Client: The target is a bacterial NTP pyrophosphohydrolase, from a group including oxidative damage repair enzymes.

Target sequence: MSRREQVVLTNMCMITDGQQVLIQDRKSEKWPGVTFPGGHVEHGESIVSSVVREVKEETGLTVSNLELCGIQNWTDPIDHYRYLVFCYKTSHFSGSIQSSDEGEVFWIEREDLKNVQLADGFETMLEIFEQPQLTENFYWFEDGEWKVENK

Starting nanobody: AVQLQASGGGFVQPGGSLRLSCAASGFTVSKANMNWFRQAPGKEREFVSEIKSGDGRTYYADSVKGRFTISRDNSKNTVYLQMNSLRAEDTATYYCAKDTSPVPEGLDSLYWGQGTQVTVSS

Co-folded model of the target and the binder:
Amino acid sequence: MSRREQVVLTNMCMITDGQQVLIQDRKSEKWPGVTFPGGHVEHGESIVSSVVREVKEETGLTVSNLELCGIQNWTDPIDHYRYLVFCYKTSHFSGSIQSSDEGEVFWIEREDLKNVQLADGFETMLEIFEQPQLTENFYWFEDGEWKVENK
Amino acid sequence: AVQLQASGGGFVQPGGSLRLSCAASGFTVSKANMNWFRQAPGKEREFVSEIKSGDGRTYYADSVKGRFTISRDNSKNTVYLQMNSLRAEDTATYYCAKDTSPVPEGLDSLYWGQGTQVTVSS
């Protein structure tokens, strides 16, 4: 069996300003809820560059000094492709907020994240942004169910 | 191997009806979130409807609520889309998709079947 596998590579970026965090309220009818900005890593593209590009496209902001928090990782139990989300954070940005077709973007107090409808699974994922010792949000399929663990 | 075979498309006049079928093999449809999407020329694929694994709860895009009904027949391992009161803007290629991802990841986390063309002539 080849050590090569099909992969989908994506990113996500937590942008902070003091006690505030930038969120995206997605317009998707299938995938609603609040997340952080992010998107695809294009073929041959640097992962860090993809974060800067996606944040600019979705929020209007130019970010820098990105810190890798961890990676979300799962493998489809039927199609066997690997899905990875490279999770970054930063407090360094410039520009003015502009929302995109993906959803409205705005600042909220970090504490208010408990008061909004988060995208499914995002609550567990938030821990890798907040706890430096946790660097992987890992899902596995077992007995017909998805399980999750932060490591 | 996973296969999704969509069928039932065709030409129809405004106000008419069509029923699309999506026959699945390689997995059990009741254990996946099964979806219909559509794509008009020059547009991105857009969500139409979903039937959830297990209890079969259904969801619809606002543009089709009240006109379209998603259902499944577990004995035939098949998902259906009943489309009523069709309009010109419903003209698109319709795709059946399997979603077994654990979280909302987007279009790249779906397994896509071949599309079936629906044309509503005004």
């Amino acid at each position: 069996m080849s050590r090569r596998e099909q992969v989908v590579l994506t990113n996500m970026c937590m942008i902070t300003d003091g006690q505030q965090v930038l969120i995206q309220d997605r317009k998707s009818e299938k995938w609603p809820g609040v997340t952080f900005p992010g998107g695809h890593v294009e073929h041959g593209e640097s992962i860090v560059s993809s974060v800067v590009r996606e944040v600019k496209e979705e929020t209007g902001l130019t970010v820098s000094n990105l810190e890798l928090c961890g990676i979300q990782n799962w493998t489809d139990p039927i199609d066997h492709y690997r899905y990875l989300v490279f999770c970054y954070k930063t407090s360094h940005f410039s520009g003015s907020i502009q929302s995109s077709d993906e959803g409205e973007v705005f600042w909220i107090e970090r504490e208010d994240l408990k008061n909004v409808q988060l995208a499914d699974g995002f609550e567990t994922m938030l821990e890798i942004f907040e706890q430096p010792q946790l660097t992987e949000n890992f899902y596995w399929f077992e007995d017909g169910e998805w399980k999750v663990e932060n490591k | 191997a996973v296969q999704l075979q969509a069928s039932g498309g065709g030409f129809v006049q405004p106000g008419g009806s069509l029923r699309l079928s999506c026959a699945a093999s390689g997995f059990t449809v009741s254990k996946a979130n099964m979806n219909w999407f559509r794509q008009a020329p020059g547009k991105e694929r857009e969500f139409v409807s979903e039937i959830k694994s297990g209890d079969g709860r259904t969801y619809y895009a606002d543009s089709v609520k009240g006109r379209f009904t998603i259902s499944r027949d577990n004995s035939k391992n098949t998902v259906y889309l009943q489309m009523n009161s069709l309009r010109a803007e419903d003209t698109a290629t319709y795709y059946c998709a399997k979603d077994t991802s654990p979280v909302p990841e987007g279009l790249d986390s779906l397994y896509w079947g071949q599309g079936t063309q629906v044309t509503v002539s005004s």

Consultant: The structures here are modeled, so every effect on binding is a prediction rather than a measurement.

Client: Numbering each chain sequentially, the first trial changes the binder's L to I at position 107, where leucine rests against target W31. What happens?

Consultant: The score is about level, so the starting design remains the running best. Isoleucine only grazes W31, and binder S109 loses its backbone hydrogen bond to target Y81, apparently at little cost.

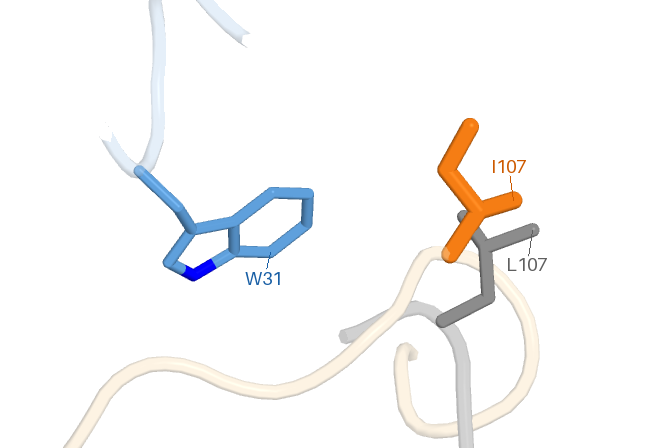
L to I at position 107 beside target W31, with the old side chain gray, the new one orange and target residues blue. Only one of the repeated predictions is pictured each time, with dashes for its possible hydrogen bonds; the text goes by what most predictions agree on, which may be fewer bonds.

Client: What about V to F at position 103, which touches target Y139?

Consultant: That gives a poorer predicted binder. The ring leaves Y139 for target Q72, G121, F122 and M125, perhaps because it is too big for valine's spot.

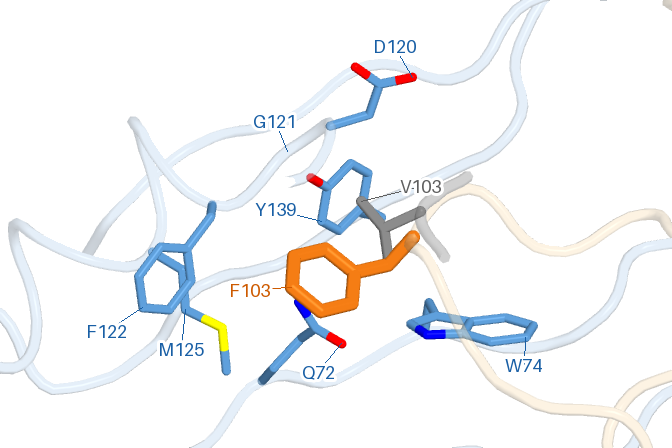
V to F at position 103, with target Q72, F122, M125 and Y139.

Client: Binder D108 lies against target H40 and hydrogen-bonds to it. How does D to E at position 108 fare?

Consultant: Predicted binding hardly changes. Glutamate loses the bond and merely brushes H40, suggesting that this contact contributes little.

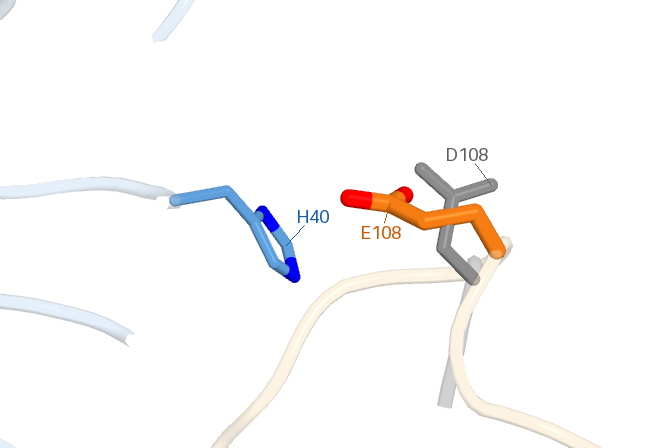
D to E at position 108 near target H40, with the old binder laid onto the new pose.

Client: And P to H at position 104, where proline contacts target W31 and D120?

Consultant: It is neither superior nor inferior by the score. Histidine keeps both contacts and hydrogen-bonds to the backbone of target K30, without evident benefit.

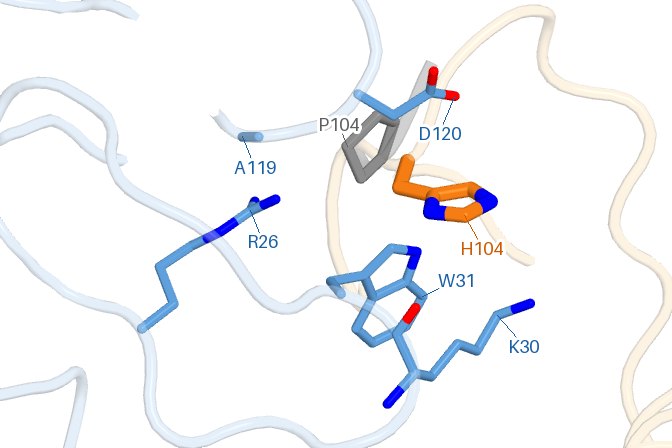
P to H at position 104, with target K30, W31 and D120.

Client: Next come F to V at position 27 and T to Y at position 100. F27 touches target I78, while T100 hydrogen-bonds to target D76 and has a backbone hydrogen bond with W146.

Consultant: The pair is predicted to destabilize the complex. V27 has no lasting target contact, and Y100 meets I78 and keeps the W146 bond but loses D76. Either loss could be responsible.

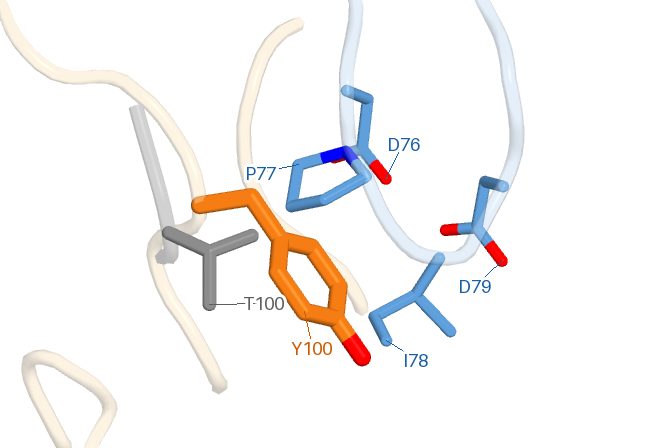
T to Y at position 100, with target D76, P77, I78 and D79.

Client: What does P to D at position 104 do, replacing the proline against target W31 and D120?

Consultant: It makes a comparable predicted binder. Aspartate keeps both contacts despite sharing D120's negative charge, so the position seems tolerant.

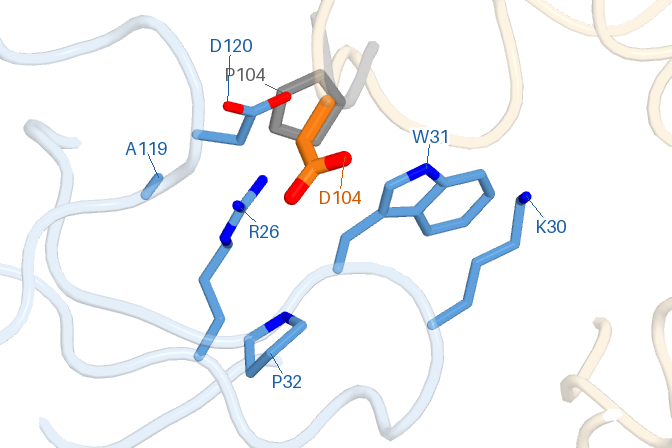
P to D at position 104, with target K30, W31 and D120.

Client: Binder E50 forms a salt bridge with target K30. What follows from E to R at position 50?

Consultant: The design is far inferior by the score, and no reliable binding pose emerges. Placing a positive charge beside that lysine probably turns attraction into repulsion.

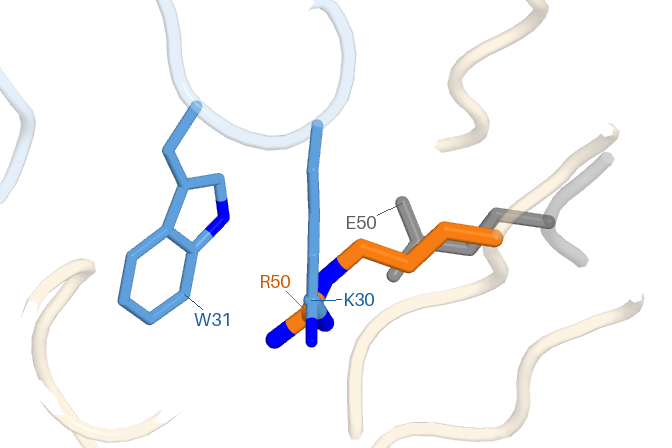
E to R at position 50, with target K30 and W31.

Client: How about E to M at position 105? Glutamate lies against target W74 and Y83, with a backbone hydrogen bond to Y83.

Consultant: This mutation is predicted to stabilize the complex and enters the running best. Methionine loses that bond but contacts target W31 as well as W74 and Y83. These aromatic rings likely prefer a nonpolar neighbor to a charge.

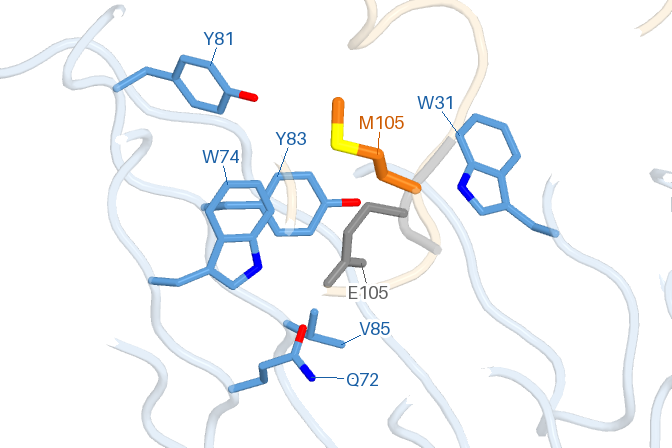
E to M at position 105, with target W31, W74, Y81 and Y83.

Client: Binder S109 now only skims target V8, H40, Y81 and Y83. What of S to Q at position 109?

Consultant: The score is much the same, so serine stays. Glutamine reaches V8 and hydrogen-bonds to H40, but binder D108 loses its own H40 bond, possibly an even trade.

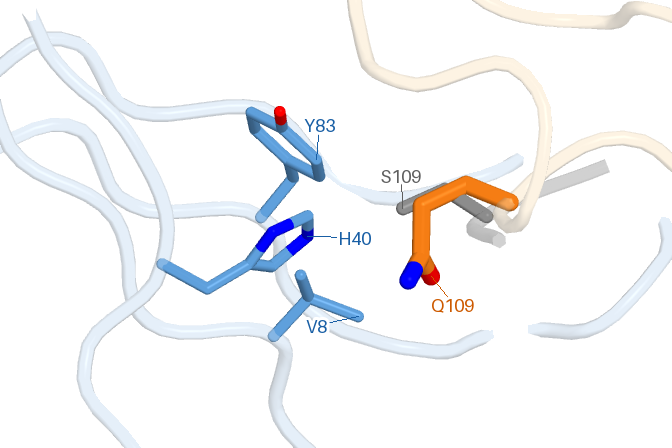
S to Q at position 109, with target V8, H40 and Y83.

Client: And M to K at position 105, where methionine sits among target W31, W74 and Y83?

Consultant: It is a poorer predicted binder than the running best. Lysine still touches W74 and Y83, with a hydrogen bond to target Y81 and a backbone one with W31. These presumably fail to repay the cost of sheltering a charge from water.

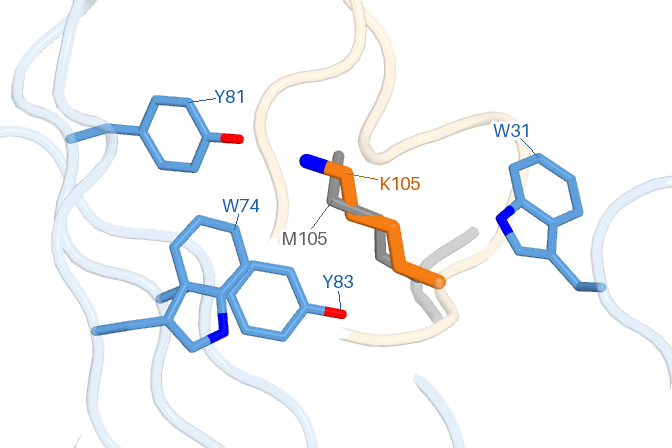
M to K at position 105, with target W31, W74, Y81 and Y83.

Client: Binder P102 nestles against target W74, Y139 and W146. What happens with P to L at position 102?

Consultant: It is predicted to destabilize the complex severely, leaving the binder's placement uncertain. Proline's compact ring may both fit those aromatics and hold the CDR3 loop in shape.

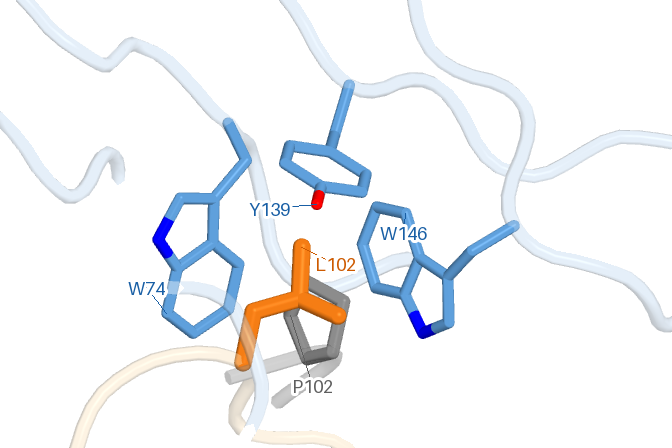
P to L at position 102, with target W74, Y139 and W146.

Client: What about L to V at position 110? In the running best, leucine touches target K30 and W31.

Consultant: The result is a far poorer predicted binder. Valine retains only W31, and binder D99 also stops packing against K30. The shorter side chain probably leaves that lysine less well enclosed.

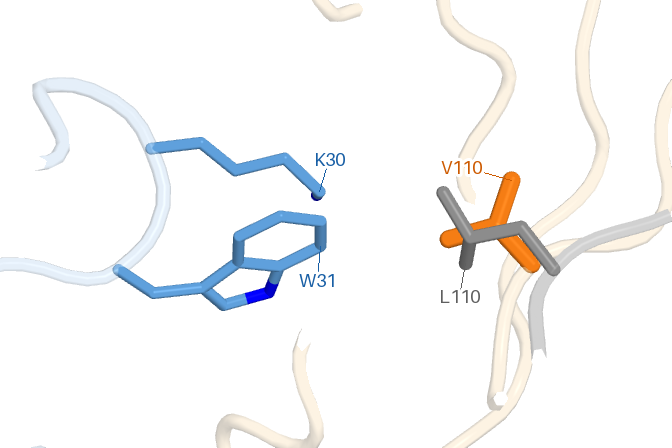
L to V at position 110, with target K30 and W31.

Client: How does L to W at position 107 fare, replacing the leucine against target W31?

Consultant: By the score, it is inferior. The new tryptophan scarcely reaches W31, perhaps because it is too bulky to settle there.

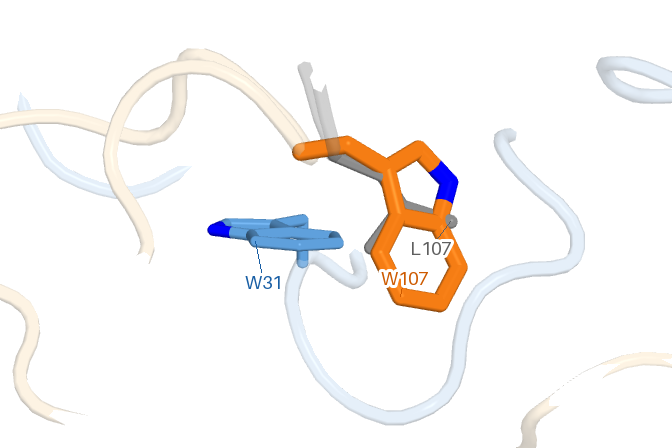
L to W at position 107 beside target W31.

Client: And M to V at position 105, where methionine contacts target W31, W74 and Y83?

Consultant: Valine gives a better predicted binder, which becomes the running best. It touches the same rings, so the contacts alone don't explain the gain. A compact, less flexible side chain may settle among them more easily.

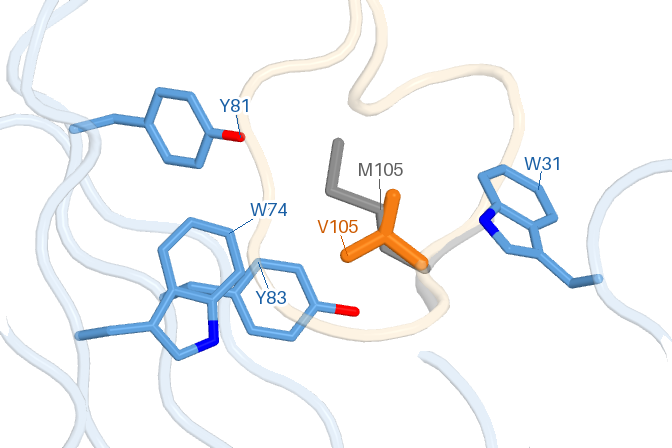
M to V at position 105, with target W31, W74, Y81 and Y83.

Client: Another trial combines N to D at position 35 with S to Q at position 109. N35 touches and hydrogen-bonds to target K30, while S109 brushes target V8, H40, Y81 and Y83.

Consultant: The pair is superior by the score, and both join the running best. D35 forms a salt bridge with K30, and Q109 lies against V8 and Y83. Glutamine alone made little difference earlier, which hints at the salt bridge, but that design had M105, so the credit remains uncertain.

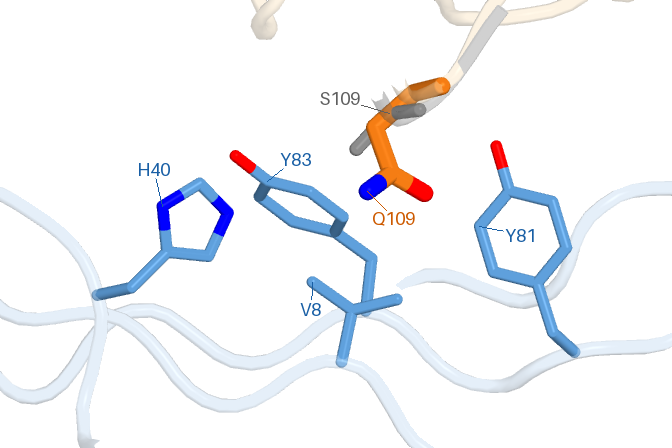
S to Q at position 109, with target V8, H40, Y81 and Y83.

Client: What of D to N at position 99 with S to F at position 101? D99 rests against target K30 in a salt bridge, and S101 touches target W74.

Consultant: Together they are predicted to destabilize the complex greatly, and there is no dependable pose to inspect. The lost charge, crowding by phenylalanine, or both could be the cause.

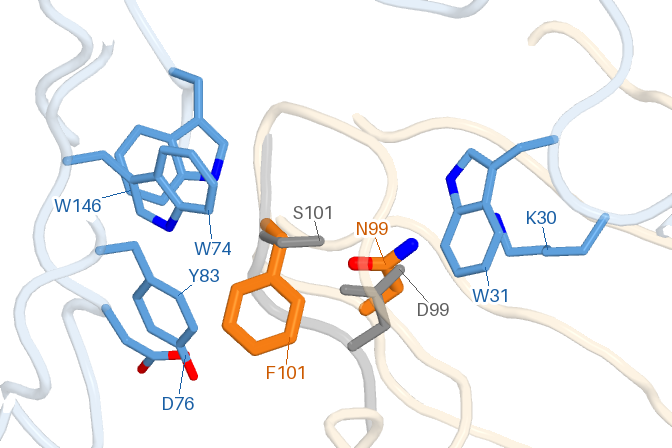
D to N at position 99 and S to F at position 101, with target K30, W31 and W74.

Client: How about D to F at position 35 with P to A at position 102? D35 pairs with target K30, and P102 meets target W74, Y139 and W146.

Consultant: This is a much poorer predicted binder, with no trustworthy placement on the target. Removing either the salt bridge or the proline ring might do that, and this trial cannot separate them.

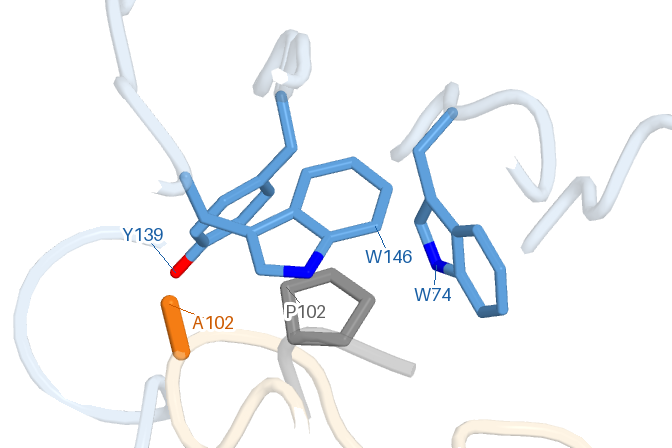
P to A at position 102, with target W74, Y139 and W146.

Client: And V to L at position 105, where valine touches target W31, W74 and Y83?

Consultant: Leucine is inferior by the score, so valine stays. It keeps those contacts and adds a backbone hydrogen bond with target R26, leaving the decline unexplained, though its extra bulk may fit less comfortably.

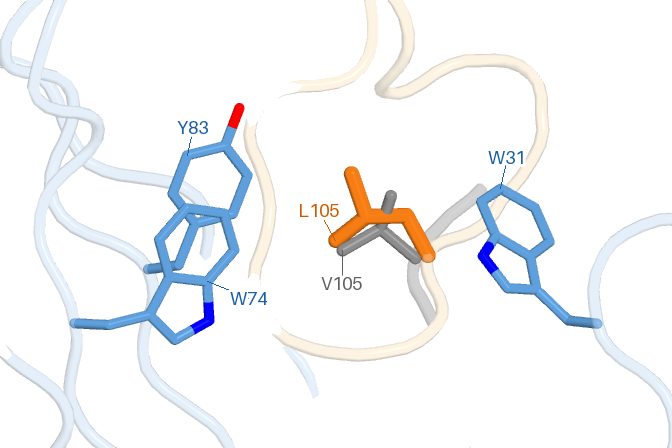
V to L at position 105, with target W31, W74 and Y83.

Client: Which design is best overall?

Consultant: It carries N to D at position 35, E to V at position 105 and S to Q at position 109. It is a far better predicted binder than the start, with a confidently modeled interface.

Final sequence: AVQLQASGGGFVQPGGSLRLSCAASGFTVSKANMDWFRQAPGKEREFVSEIKSGDGRTYYADSVKGRFTISRDNSKNTVYLQMNSLRAEDTATYYCAKDTSPVPVGLDQLYWGQGTQVTVSS

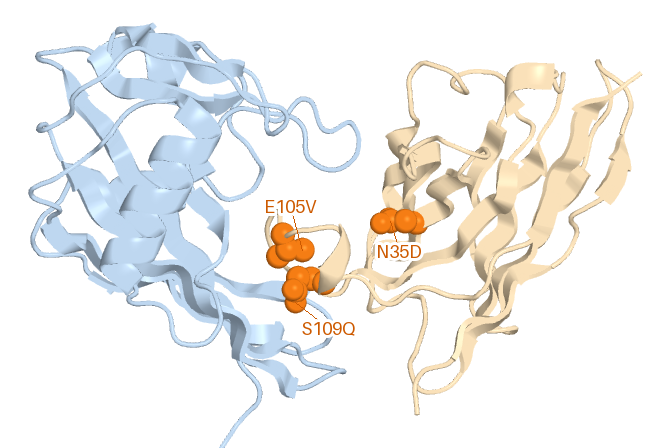
The whole final complex, with the target pale blue, the binder pale orange and side chains that differ from the start as orange spheres.

Client: What does this target want from a binder?

Consultant: The predictions favor surrounding target K30 with acidic side chains at binder positions 35, 50 and 99, with leucine at 110 alongside. On the target's aromatic surface, they favor proline at binder position 102, against W74, Y139 and W146, and a compact nonpolar residue at 105, against W31, W74 and Y83. Valine does best there among those tried.

Binder positions 104 and 108 appear tolerant, 107 accepts leucine or isoleucine, and 109 accommodates glutamine. The predictions argue against a positive charge at 50, either charge at 105, large aromatics at 103 or 107, shortening L110 and replacing P102.